Designing a small helical binder for a PIN domain protein

How does a small protein grip a surface where oily and charged groups lie side by side? Our target, a PIN domain-containing protein from Gammaproteobacteria, offers a largely helical site with leucine, isoleucine and proline among lysine, arginine and glutamate. A binder must cover the hydrocarbon without stranding the polar groups.

The target sequence is: MSDNHRFADSNVLIYAVDVDSPKKQIAIPLLLTGPLISTQVVNECSNVLRKKFQLDYTRIAEIIDNYLKTVTVVPVTMQTINIAWKMGEKYGYSYYDSLVIASALENDCTIFYSEDLQHGQVIENRLRIENPFLSS

Our 66-residue starting binder is: MDEKEIERLEALGKILEERGMSFEEIKKVLEGAKKRGINVEALEKFTDQFPKIKERLEKALKAVNQ

The binder meets the site with its first two helices and nearby loops. Every structure here is computed, and every change in binding is a prediction, with nothing measured. Each step makes replacements in the binder, always in the best design so far, which we call the parent.

We begin with Lys4 to Gln, Arg19 to Tyr and Arg36 to Ile. Predicted recognition of the target is far poorer than in the parent, with no reliable bound arrangement. In the parent, Arg19 hydrogen-bonds to the target's backbone at Ala16 and Asp18, while Arg36 lies against its Pro29, Leu30 and Thr33. Losing either could matter; Lys4 hardly reaches the target.

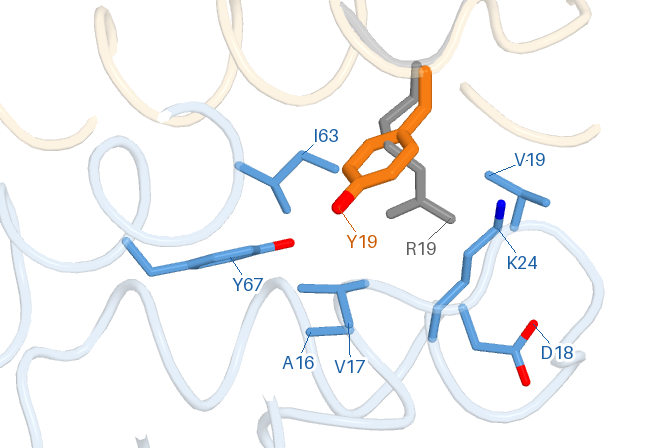
Arg19 to Tyr near the target's Ala16, Asp18 and Val19, with the old side chain gray, the new one orange and target residues blue. These views use one predicted model apiece and draw its polar contacts as dashes; the discussion ignores those that don't recur across predictions.

Next come Arg8 to Tyr, Lys28 to Asn and Ile38 to Val. This variant is predicted to bind far less avidly, and its placement is uncertain. The parent's Arg8 and Ile38 both touch the target's Leu32, and Lys28 touches its Gln25, so several supports change together.

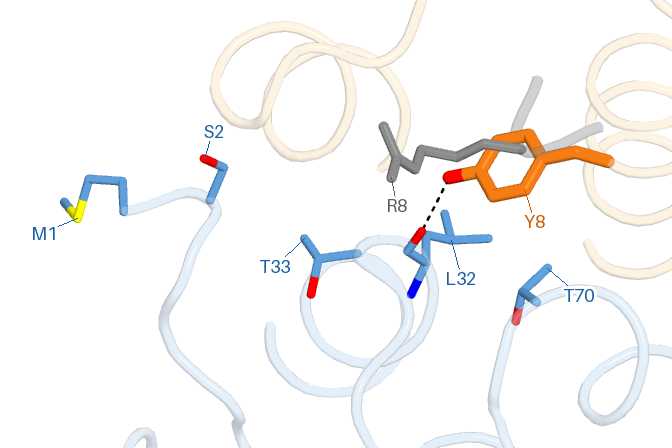
Arg8 to Tyr near the target's Leu32, Thr33 and Thr70.

With Ala11 to Leu, Ala33 to Val and Ala42 to Thr, affinity is estimated to be far lower, with no convincing complex. Ala11 just grazes the target's Leu32, Asn66 and Thr70, where leucine might not fit, though the other replacements cannot be excluded.

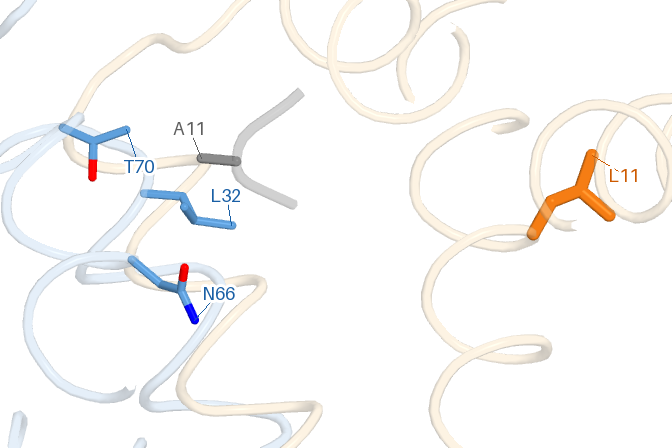
Ala11 to Leu, overlaid on the parent's pose, near the target's Leu32, Asn66 and Thr70.

Now take Arg8 to Trp, Glu18 to Leu and Gly32 to Ala. For binding, the set is predicted to be severely detrimental, leaving no dependable pose. Leucine cannot reproduce Glu18's salt bridge to the target's Arg59 or its hydrogen bond to Asn66, and the other replacements add bulk near the interface.

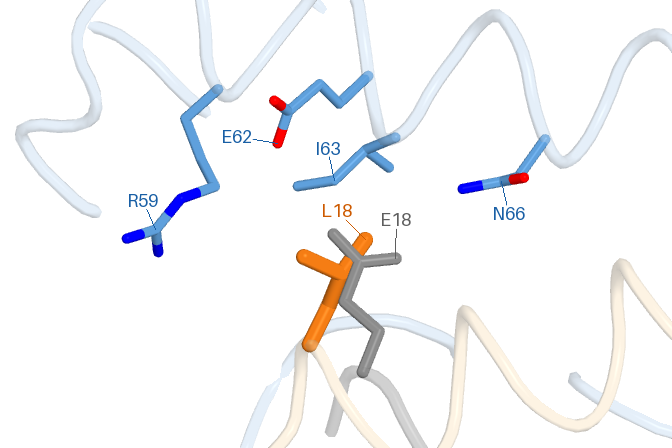
Glu18 to Leu near the target's Arg59, Glu62 and Asn66.

If Arg19 to His, Phe23 to Tyr and Ile53 to Val were made, binding would be expected to improve, so this becomes the parent. His19, on the first helix, keeps the hydrogen bond to the target's Ala16 backbone and rests against its Val17 and Val19. Being mostly neutral, histidine may also relieve repulsion from the target's Lys24. The other two make no lasting target contact, so His19 is the likeliest contributor, though not a proven one.

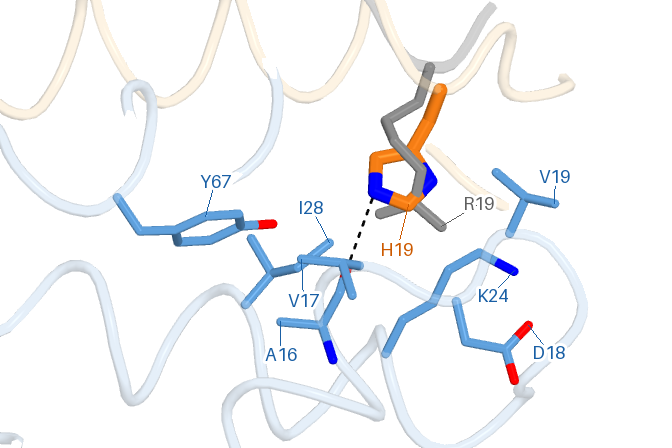
Arg19 to His near the target's Ala16, Val17, Val19 and Lys24.

With Glu18 to Thr, Lys28 to Ser and Arg36 to Val, predicted recognition is about equal to the parent's, and we keep the parent. Thr18 gives up the salt bridge but hydrogen-bonds to the target's Arg59 and Asn66. Ser28 bonds to the target's Gln25, and Val36 still covers its Pro29 and Thr33. Apparently these three charges are dispensable together.

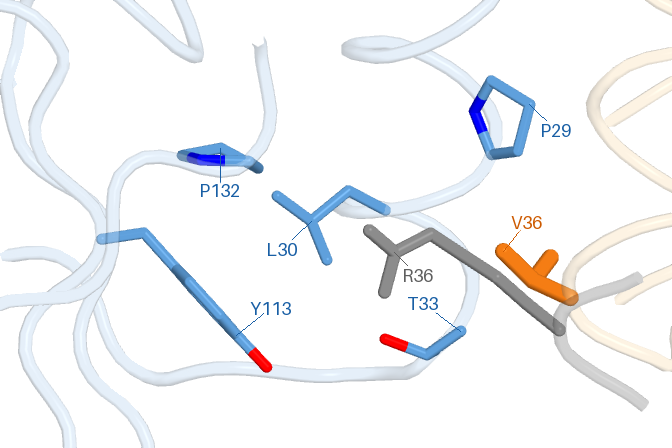
Arg36 to Val near the target's Pro29, Leu30 and Thr33.

We turn to Arg8 to Phe, Ile15 to Leu and His19 to Trp. The variant is expected to bind far less avidly, and no trustworthy pose emerges. The parent's Ile15 sits against the target's Ile28, Asn66 and Tyr67. Different branching there, or large rings at 8 and 19, could spoil the fit.

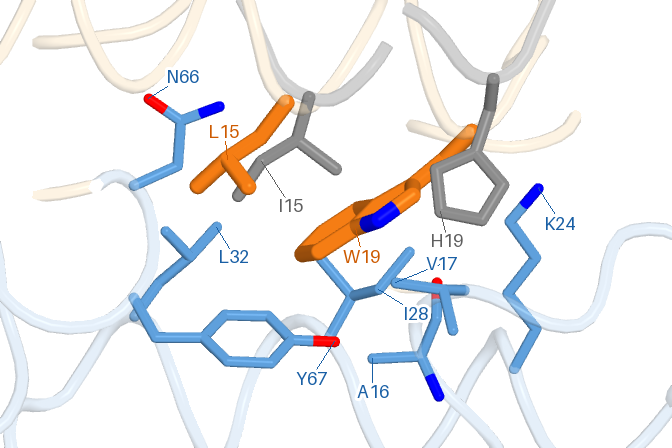
His19 to Trp and Ile15 to Leu near the target's Ala16, Ile28 and Tyr67.

For Arg8 to Glu, Glu18 to Gln and Glu25 to Ser, estimated affinity is far lower, and the binder finds no clear position. These changes remove the acids that pair with the target's Arg59 and Lys24. Glutamate also cannot donate Arg8's hydrogen bond to the target's Leu32 backbone.

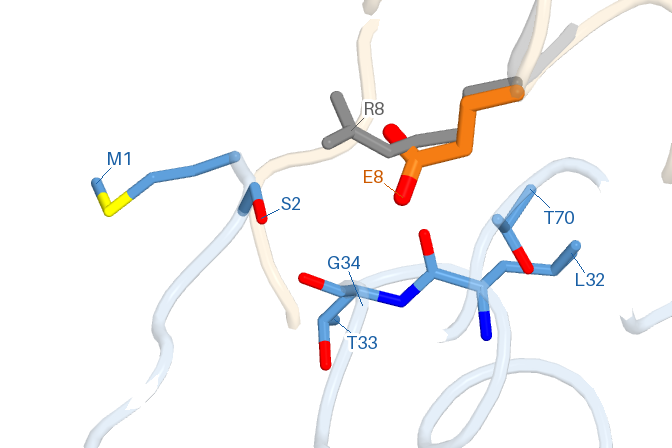
Arg8 to Glu, overlaid on the parent's pose, near the target's Leu32 and Thr70.

Consider Glu18 to Asp, Gly20 to Asn and Ala33 to Val. The combination is predicted to be beneficial, and we carry it forward. Asp18 keeps the links to the target's Arg59 and Asn66, while Asn20, in a loop, has no regular target partner. Val33 offers more hydrocarbon to the target's Pro29, which may help, and its earlier poor showing may reflect the company it kept.

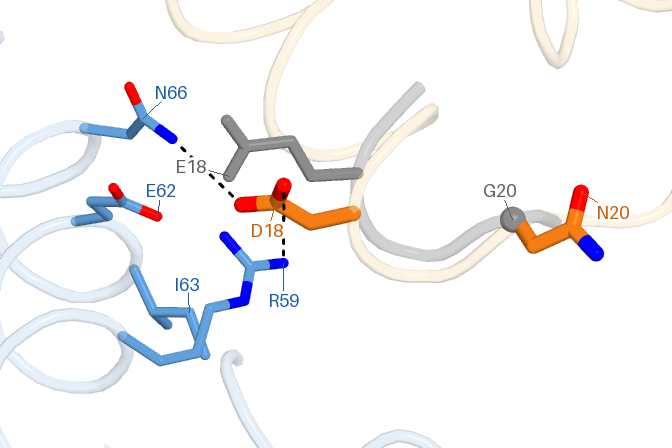
Glu18 to Asp and Gly20 to Asn, with the target's Arg59, Glu62 and Asn66.

If we made Glu10 to Gln, Val40 to Ile and Ala42 to Asn, binding would be expected to improve, and this is our new parent. None of them steadily touches the target, so any effect seems indirect. Along the binder's first helix, Ala11 gains a backbone hydrogen bond with the target's Asn66, and Lys14 settles against its Glu62 and Asn66.

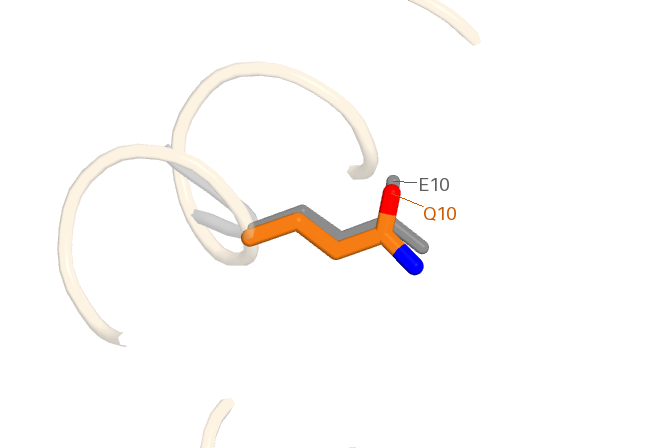
Glu10 to Gln, with no target residue close enough to draw.

In the variant with Lys14 to Arg, Glu25 to Met and Val29 to Ser, modelled recognition is far poorer. The binder shifts, and its salt bridges from position 14 to the target's Glu62 and from position 25 to its Lys24 both vanish. Those pairs may help hold the two helices in register.

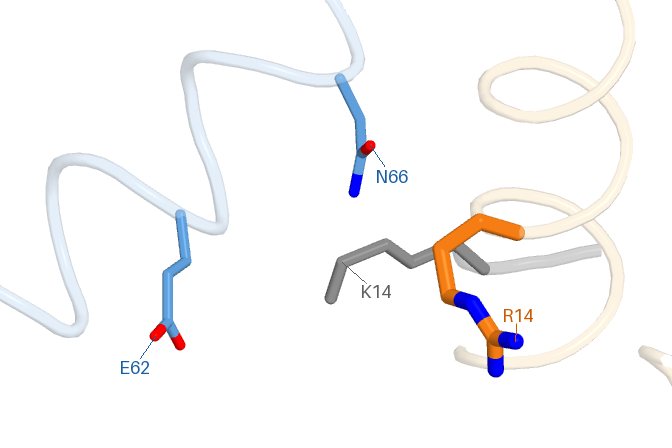
Lys14 to Arg near the target's Glu62 and Asn66.

Ile15 to Val, Arg36 to Lys and Ile38 to Val give a variant predicted to bind less avidly than the parent. Val15 and Lys36 keep their partners, but Val38 now only brushes the target's Leu32 and Thr33. Each valine is a carbon shorter than isoleucine, so looser packing is a plausible cause.

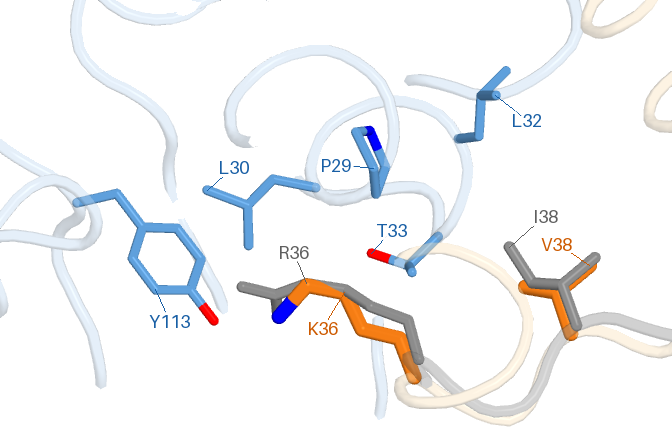
Arg36 to Lys and Ile38 to Val near the target's Pro29, Leu32 and Thr33.

With Arg8 to His, Glu25 to Met and Lys28 to Arg, affinity is estimated to be far lower. His8 preserves Arg8's contacts, but the pose moves: Arg28 leaves the target's Gln25, Ile15 leaves its Ile28, and Met25 cannot pair with its Lys24. Suspicion falls again on losing Glu25, though it never changes alone.

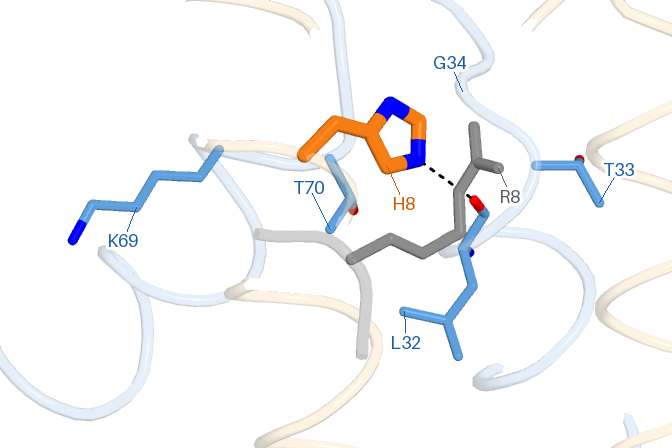
Arg8 to His near the target's Leu32 and Thr70.

Now try Glu7 to Lys, His19 to Gln and Thr47 to Ala. The set is predicted to be roughly neutral, so the parent stays. Gln19 touches fewer residues but still hydrogen-bonds to the target's Ala16 backbone and adds a bond to its Lys24. A medium-sized polar group seems sufficient here. Lys7 and Ala47 stay largely clear of the target.

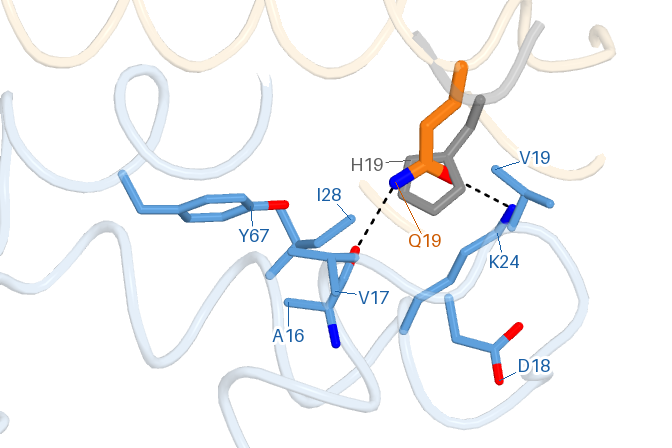
His19 to Gln near the target's Ala16, Val19 and Lys24.

If Asp2 to Ser, Val33 to Ala and Asn65 to Phe were made, predicted binding would be compromised. Positions 2 and 65 lie outside the interface. Ala33 scarcely reaches the target's Pro29, and Arg8 loses its hold on the target's Leu32 and Thr70. This supports a role for Val33 without isolating it.

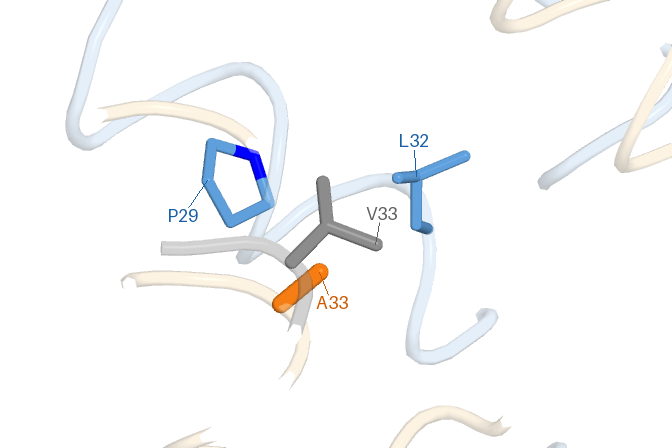
Val33 to Ala near the target's Pro29 and Leu32.

With Glu7 to Asp, Arg8 to Val and Val29 to Ile, predicted recognition is on a par with the parent's, and we retain the parent. Val8 loses the bond to the target's Leu32 but still touches its Thr70. Asp7 meets the target's Lys69 and Ile29 reaches its Ile28, perhaps compensating. So Arg8 is not indispensable.

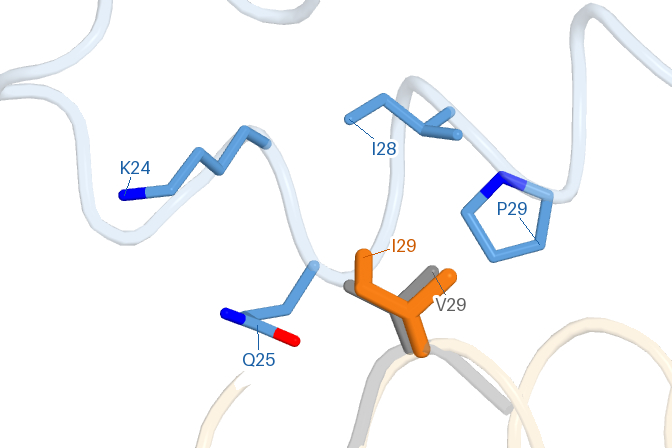
Val29 to Ile near the target's Gln25 and Ile28.

The variant with Arg8 to Asn, Val33 to Pro and Arg36 to Gln is expected to bind less avidly. Asn8 barely reaches the target. Pro33 and Gln36 both leave the target's Pro29, moving toward its Thr33 and Gly34 respectively. Proline may distort the second helix, since it cannot donate a backbone hydrogen bond.

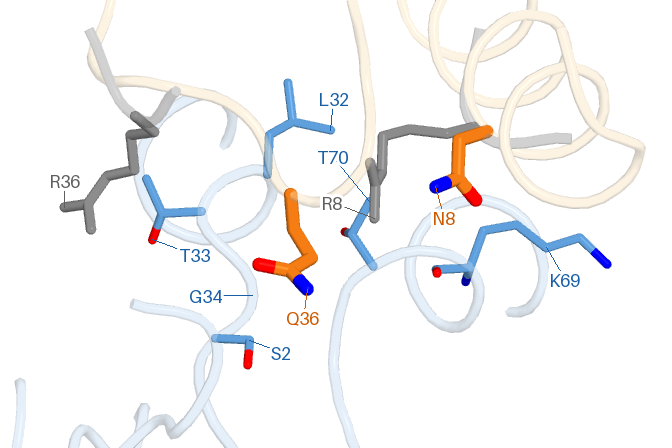
Arg36 to Gln and Arg8 to Asn near the target's Leu32, Gly34 and Thr70, with the parent overlaid on the new pose.

The best design overall carries Gln10, Asp18, His19, Asn20, Tyr23, Val33, Ile40, Asn42 and Val53. It is predicted to bind far better than the starting binder, with a confidently modelled interface.

Its sequence is: MDEKEIERLQALGKILEDHNMSYEEIKKVLEGVKKRGINIENLEKFTDQFPKVKERLEKALKAVNQ

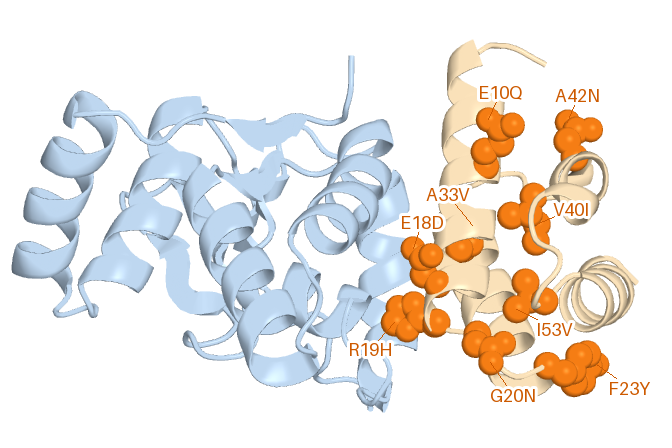
The whole final complex, with the target pale blue, the binder pale orange and side chains that differ from the start as orange spheres.

What, then, does this target want? The predictions favor a hydrophobic center, with the binder's Leu12, Ile15, Val33 and Ile38 covering the target's Ile28, Pro29, Leu32 and Tyr67. Around it, they favor histidine or glutamine at binder position 19 for the target's Ala16 backbone, Lys14 for its Glu62, and Glu25 for its Lys24. Arginine serves at binder positions 8 and 36, though valine is tolerated at each in some combinations. Position 18 accepts a short polar residue, although Asp18 has no steady contact in the final model.

The predictions discourage large aromatics at 8 and 19, extra bulk at 11, shorter side chains at 15, 33 and 38, proline at 33, and losing the acid at 25. Because replacements always come in groups, each of these preferences remains an inference.